Interviewer: The target is an NfeD-like C-terminal domain-containing protein from unclassified Cyanobacteriota: MMMLLPKTNSLDYAIVDKPIALHQPGRIKYQGTYWKAALADPSCERIEVGESVRVVDRQGITLLVTPVSFESV

The starting nanobody, numbered sequentially, is: DVQLVESGGGLVQAGGSLRVSCAASGRSVSTLTIGWFRQAPGKEREFVAAINLNSGRTYYADSVKGRFTISRDSAKNTVYLQMNSLKPEDTAVYYCAALRLRVDPYTGRYTPEYYWGQGTQVTVSS

The two are predicted to dock like this:
């Protein structure tokens, strides 16, 4: 039997393609293309390839991201 | 799709230990984040712990940090929750859950997909 978690309301999800670290932008696959991406919050110091992120803001050509976890669902 | 099967629940005395397991099968299992939620009678379901099967990164609720450890086998298709120093308030049905992002090949948008097991009872006696 499968039971669904409650959905969050408005979500821009992406997958990390190059690691994102503090002061080191990486790359995400987002809406069919690749984007430069940086951490939205310095409390998260690194996000690895293959991890799921949410796009929470944009500064120029750089997307600001935060990790997706079960805690946020 | 993905199927999740829990095992290992049971009765244990306070201060004891128990390990529950979640076996995942189906497509693209290695891209899942798999975790545990628990629900005690009359209470809302709460997050316990999770592990991203691709990166190995782990996550824990504050109430279980230092007592519970989540891990995976070498094939990355079974996830374990080692529960030490158990307390009566840990009594609950423990549900395995999984999250995967599904891509729409036409728009490139990712949508979360959630999967649930049927649960396994853990009872901690005083």
């Amino acid at each position: 039997m499968m039971m669904l978690l409650p959905k969050t309301n408005s979500l821009d999800y992406a997958i990390v393609d190059k690691p994102i670290a503090l002061h080191q932008p990486g790359r995400i696959k987002y809406q069919g293309t690749y984007w430069k991406a940086a951490l939205a919050d310095p409390s998260c110091e690194r996000i690895e390839v293959g991890e799921s992120v949410r796009v929470v803001d944009r500064q120029g050509i750089t997307l600001l991201v935060t990790p997706v976890s079960f805690e946020s669902v | 799709d993905v199927q999740l099967v829990e095992s290992g629940g049971g009765l244990v005395q306070a201060g004891g230990s128990l390990r529950v397991s979640c076996a995942a099968s189906g497509r693209s299992v290695s891209t899942l984040t798999i975790g545990w939620f628990r629900q005690a009678p009359g209470k809302e379901r709460e997050f316990v712990a999770a592990i991203n099967l691709n990166s190995g990164r782990t996550y824990y609720a504050d109430s279980v940090k230092g007592r519970f450890t989540i891990s995976r086998d070498s094939a990355k298709n079974t996830v374990y929750l080692q529960m030490n120093s158990l307390k009566p308030e840990d009594t609950a049905v423990y549900y395995c859950a999984a999250l995967r992002l599904r891509v729409d090949p036409y728009t490139g948008r990712y949508t979360p997909e959630y999967y649930w097991g049927q649960g396994t009872q853990v009872t901690v006696s005083s």

Designer: All structures and outcomes here are computed predictions about the interface, not measurements.

Interviewer: The first step changes the binder's Leu101 to Gln and Gly108 to Asp, in CDR3.

Designer: Neither has known contacts, since the starting design has no reliable placement on the target. The pair is expected to hurt. The variant is equally unsettled, so no contacts explain why.

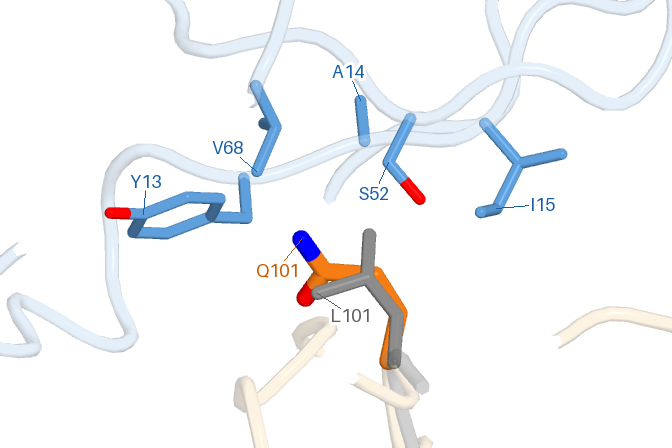
Leu101 to Gln near target Tyr13 and Ser52, with the old side chain gray, the new one orange and target residues blue. Dashes in these pictures mark polar contacts in a single prediction; the text goes by what most predictions agree on, which may be fewer bonds.

Interviewer: What about Thr33 to Leu in CDR1, with Leu101 to Trp?

Designer: From that same unplaced start, predicted binding is about unchanged. Leu33 does meet target Phe70, and Trp101 lies against target Tyr13 and hydrogen-bonds to Ser52, but the start remains the incumbent, our best design so far.

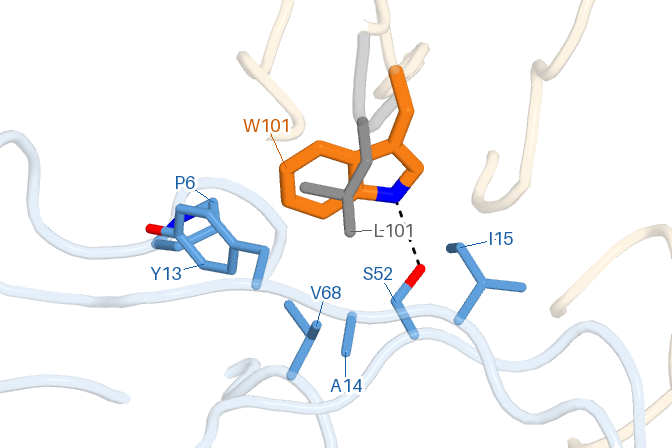
Leu101 to Trp beside target Tyr13, Ile15 and Ser52.

Interviewer: And Asn54 to Phe in CDR2, with Pro112 to Phe in CDR3?

Designer: Again there are no established contacts. The modelled interaction gets weaker, with no dependable structure to suggest a cause.

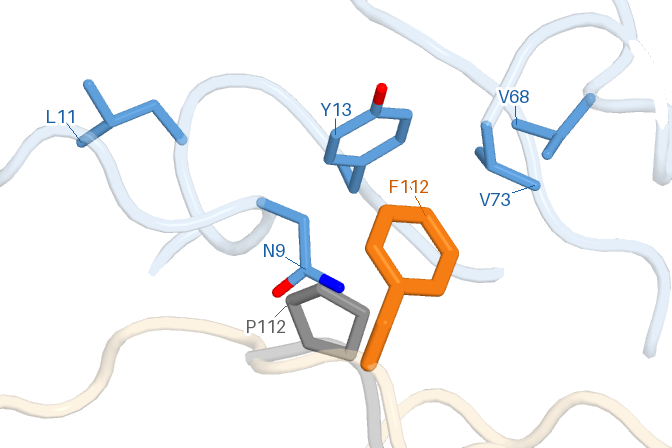
Pro112 to Phe near target Leu11, Tyr13 and Val73.

Interviewer: Leu101 to Ile, with Tyr110 to Leu?

Designer: These CDR3 residues have no known partners either. The variant is less likely to bind, by the model, and its position stays uncertain.

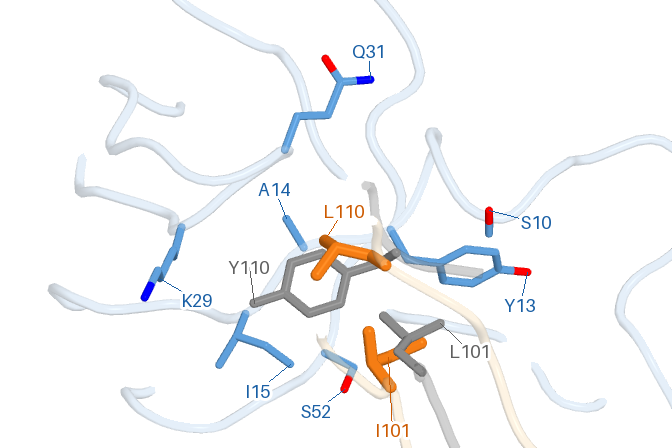
Tyr110 to Leu and Leu101 to Ile near target Tyr13, Ala14 and Ile15.

Interviewer: Thr31 to Ser in CDR1, with Arg109 to Tyr in CDR3?

Designer: Starting once more without defined contacts, this pair is expected to help, and it becomes the incumbent. Ser31 touches target Ile15 and hydrogen-bonds to the Gly50 backbone, while Tyr109 rests on target Leu11 and Gln31. Anchoring two loops may settle the binder, though neither change can be credited alone.

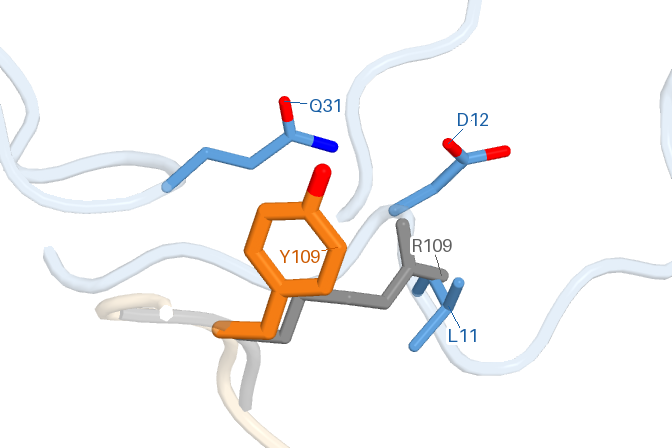
Arg109 to Tyr beside target Leu11 and Gln31.

Interviewer: How about Thr33 to Ile?

Designer: Thr33 now touches target Phe70. The modelled interaction gets stronger, so Ile33 stays. It reaches target Val68 as well, and an entirely nonpolar side chain probably suits that greasy patch, even though binder Tyr59 loses a hydrogen bond to target Glu51.

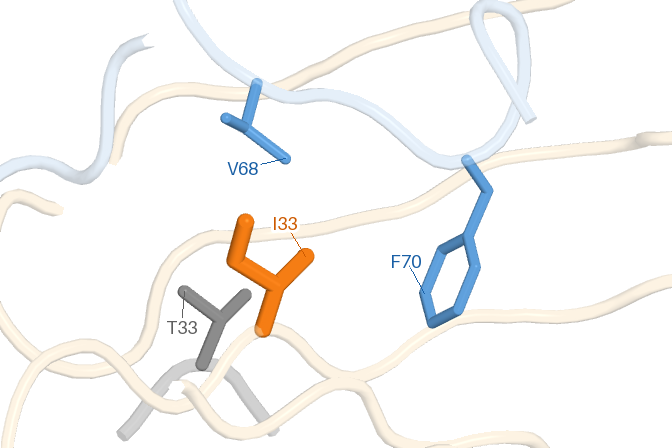
Thr33 to Ile beside target Val68 and Phe70.

Interviewer: Arg57 to Tyr, in CDR2?

Designer: Arg57 forms a salt bridge with target Glu51 and a hydrogen bond to the Arg46 backbone. Replacing it is expected to hurt, so it stays. Tyrosine only leans on Glu51, apparently too little to repay those lost bonds.

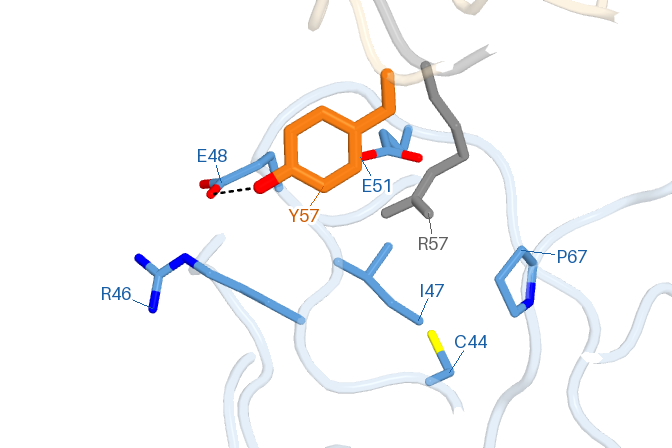
Arg57 to Tyr near target Arg46 and Glu51.

Interviewer: Val103 to Glu, in CDR3?

Designer: Val103 has no consistent partner. With glutamate the design is more likely to bind, by the model, and we keep it. Glu103 forms a salt bridge with target Lys29, plausibly putting an idle position to work.

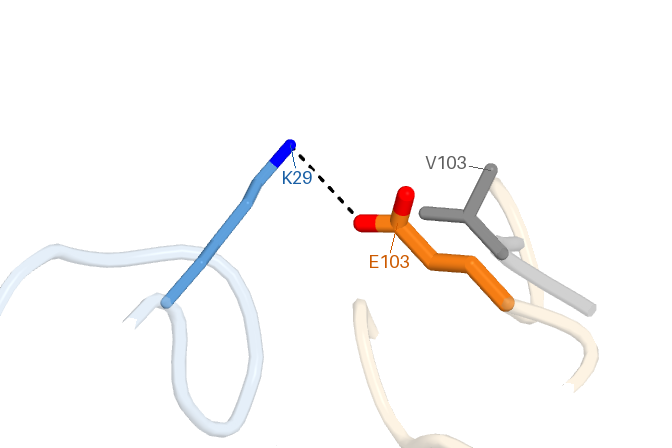
Val103 to Glu beside target Lys29.

Interviewer: What does Tyr110 to Leu do by itself?

Designer: Tyr110 lies along target Tyr13, Ala14 and Ile15. The modelled interaction weakens, and the change is dropped. Leucine touches the same residues, so the contacts leave this unexplained, though a flat ring may cover the strand better.

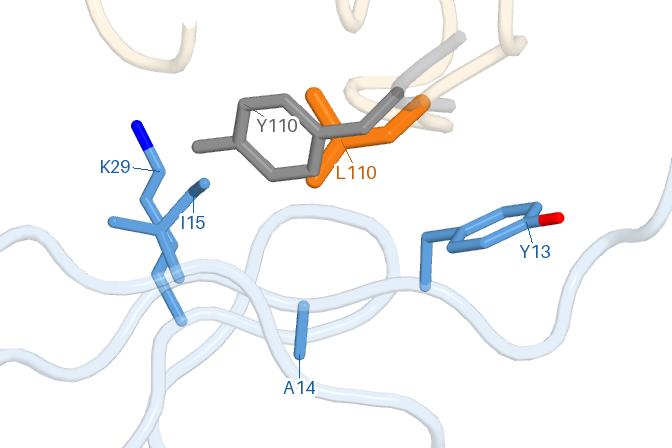
Tyr110 to Leu along target Tyr13, Ala14 and Ile15.

Interviewer: Tyr109 to His, with Pro112 to Asp?

Designer: Tyr109 touches target Thr8 and Gln31 at this stage, and Pro112 rests on target Tyr13. The pair is expected to hurt and is discarded. His109 keeps only Gln31, while Asp112 adds a hydrogen bond to Tyr13 and CDR2 contacts rearrange. The smaller ring or the loss of proline's rigidity could be responsible.

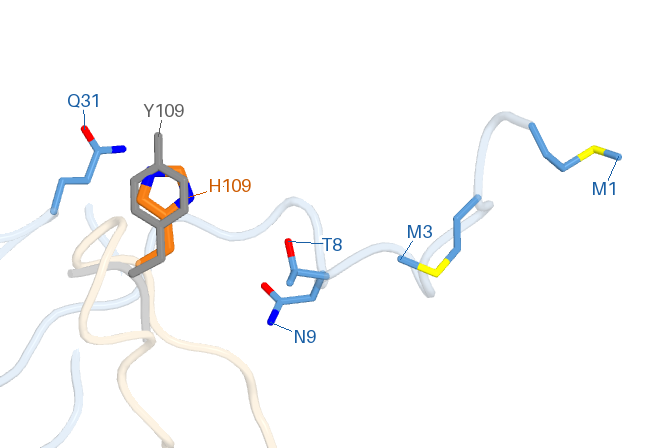
Tyr109 to His near target Thr8 and Gln31.

Interviewer: And Arg57 to Tyr, now with Glu103 present?

Designer: Arg57 still bonds to target Glu51 and the Arg46 backbone, and also touches Pro67. Binding is again less likely, by the model, and the incumbent stands. Tyr57 contacts target Glu48 and Glu51, but presumably cannot replace the charge pairing.

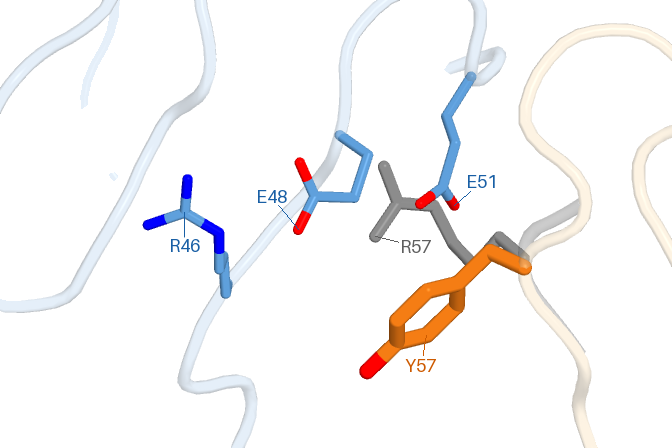
Arg57 to Tyr near target Glu48 and Glu51, with the old binder laid onto the new pose.

Interviewer: What about Asn52 to Tyr together with Arg57 to Tyr?

Designer: Binder Asn52 touches target Glu51, and Arg57 has the contacts just described. The modelled interaction gets much stronger, making this the incumbent. Tyr52 lies against target Glu51 and Pro67 and hydrogen-bonds to the backbones of Ser52 and Val68. Tyr57 now sits on target Cys44 and Pro67, and binder Asn54 gains a backbone hydrogen bond to Glu51.

Since Tyr57 alone is unfavorable, Tyr52 seems to make the difference, perhaps by letting both rings gather around Pro67. It is never tried alone, however.

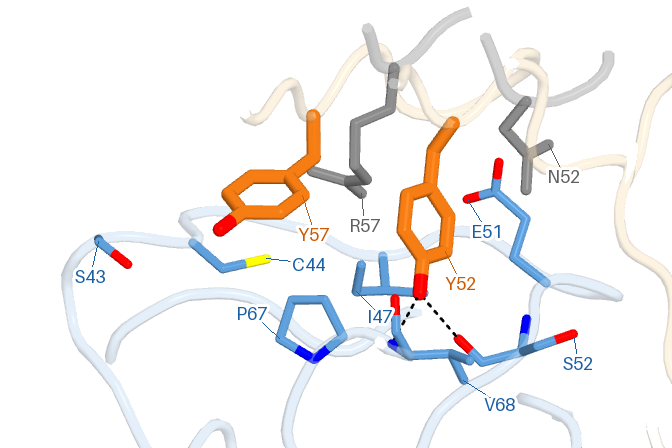
Arg57 to Tyr and Asn52 to Tyr among target Cys44, Glu51, Pro67 and Val68.

Interviewer: Ala97 to Gly, at the base of CDR3?

Designer: Ala97 touches target Phe70. Removing its methyl group is expected to hurt badly, so the change is rejected. Gly97 hardly reaches the ring, and binder Ser31 and Asn54 lose contacts. With these neighbors, the gap may loosen the whole fit.

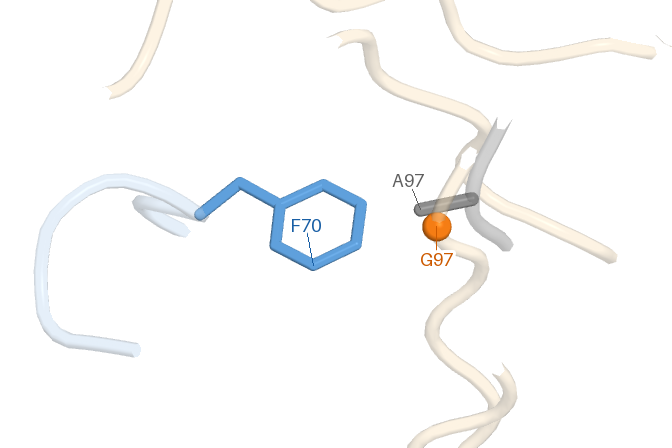
Ala97 to Gly beside target Phe70.

Interviewer: Ser31 to Asn with Gly35 to Thr, both in CDR1?

Designer: Ser31 meets target Gly50, and Gly35 just grazes target Phe70. The variant is far less likely to bind, by the model, and is set aside. It has no reliable placement. Both side chains grow, so either might crowd the interface.

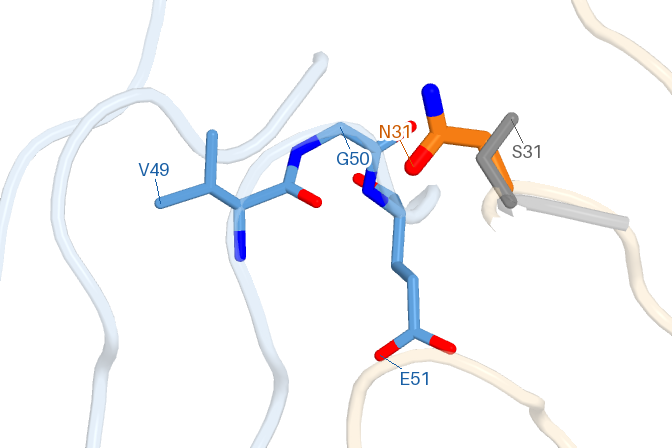
Ser31 to Asn near target Gly50 and Glu51, with the variant laid onto the earlier design's pose.

Interviewer: Ala50 to Leu, in CDR2?

Designer: Ala50 also touches target Phe70. The modelled interaction gets much weaker, so alanine stays. Leu50 keeps that contact, but the binder shifts, and its Ser31 and Asn54 lose partners. There is probably too little room for leucine.

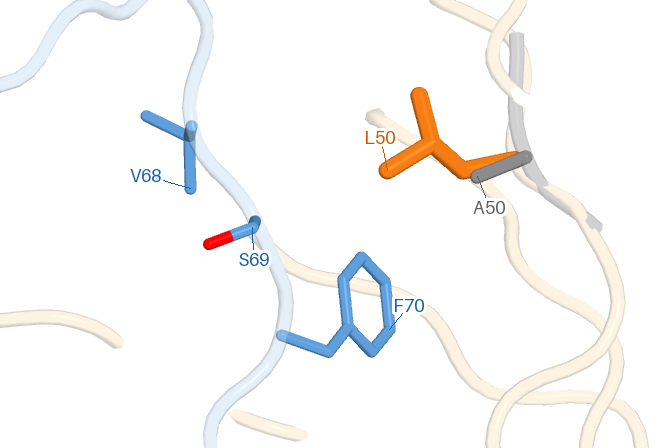
Ala50 to Leu beside target Val68 and Phe70.

Interviewer: Ala98 to Asp, with Tyr110 to His?

Designer: In CDR3, Ala98 brushes target Phe70, and Tyr110 covers target Tyr13 through Ile15. These changes are expected to hurt greatly, and neither is kept. No trustworthy arrangement remains. A charge near Phe70 or poorer coverage of the strand could each explain it.

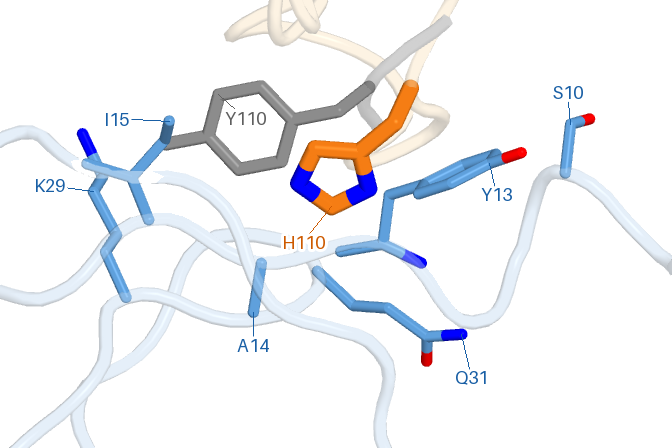
Tyr110 to His near target Tyr13 and Ile15, with the variant laid onto the earlier design's pose.

Interviewer: Ser55 to Asn, in CDR2?

Designer: Ser55 touches target Ile47 and Glu48, and hydrogen-bonds to Glu51 through both backbone and side chain. Binding becomes far less likely, by the model, so serine stays. Asn55 retains only a side-chain bond to Glu51, and binder Ser31, Tyr52 and Asn54 each lose a contact. This turn seems to need the smaller residue.

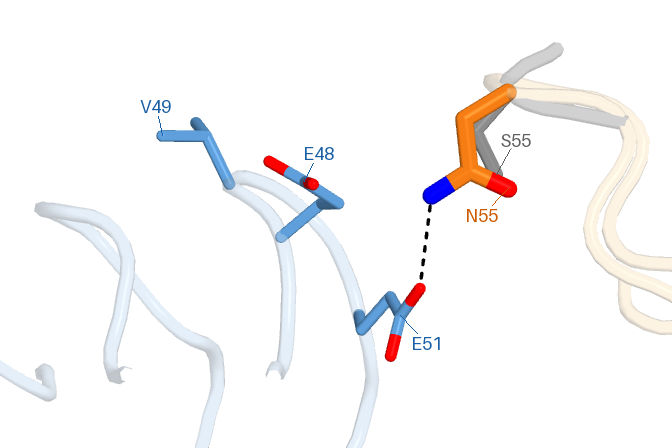
Ser55 to Asn near target Glu48 and Glu51, with the old binder laid onto the new pose.

Interviewer: And Ala97 to Gly together with Tyr114 to Val?

Designer: Both CDR3 residues touch target Phe70. The modelled interaction gets stronger, and both changes are kept. Gly97 again scarcely reaches Phe70, but Val114 stays against it, and binder Leu99 and Pro112 gain contact with target Val73. Trimming the tyrosine may let the target's tail settle differently, making glycine acceptable. Val114 alone is untested.

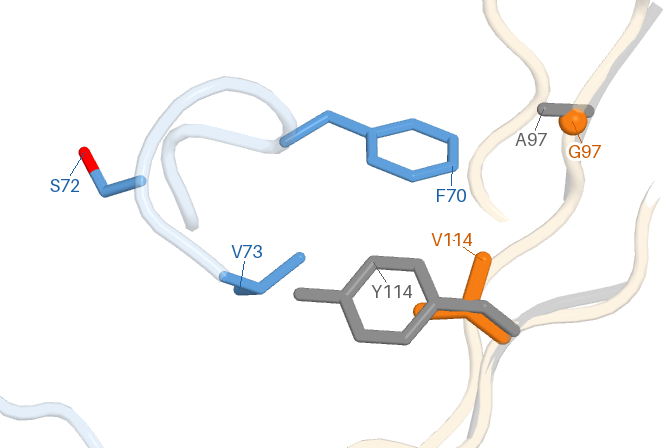
Tyr114 to Val and Ala97 to Gly near target Phe70 and Val73.

Interviewer: Which design comes out best?

Designer: This one, predicted to bind far better than the start, with a confidently modelled interface. It carries Ser31, Ile33, Tyr52, Tyr57, Gly97, Glu103, Tyr109 and Val114: DVQLVESGGGLVQAGGSLRVSCAASGRSVSSLIIGWFRQAPGKEREFVAAIYLNSGYTYYADSVKGRFTISRDSAKNTVYLQMNSLKPEDTAVYYCGALRLREDPYTGYYTPEVYWGQGTQVTVSS

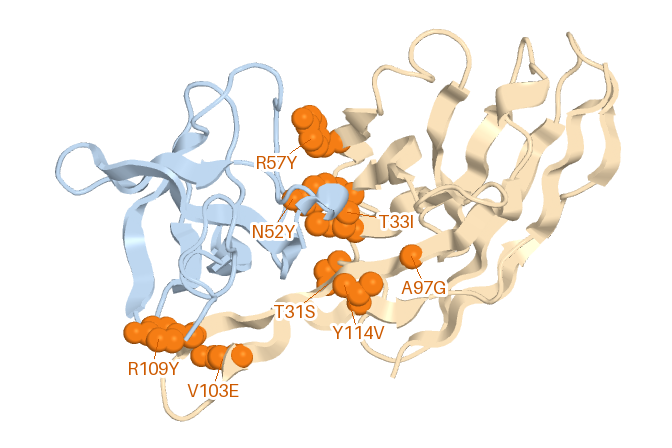
The whole final complex, with the target pale blue, the binder pale orange and side chains that differ from the start as orange spheres.

Interviewer: So what does this target want from a binder?

Designer: The predictions favor a snug, nonpolar pocket for target Phe70, lined by binder Phe37, Ala50, Leu99 and Val114, with Ile33 on nearby target Val68. In CDR2, they favor tyrosines at 52 and 57 together around target Pro67, and small, polar Asn54 and Ser55 hydrogen-bonding to target Glu51. In CDR3, they favor Leu101 and aromatic Tyr110 along target Tyr13 through Ile15, Tyr109 against target Leu11 and Gln31, and an acid at 103 facing target Lys29.

They argue against extra bulk at binder positions 50 and 55, against leucine at 110, and against introducing Tyr57 without Tyr52 or Gly97 without Val114.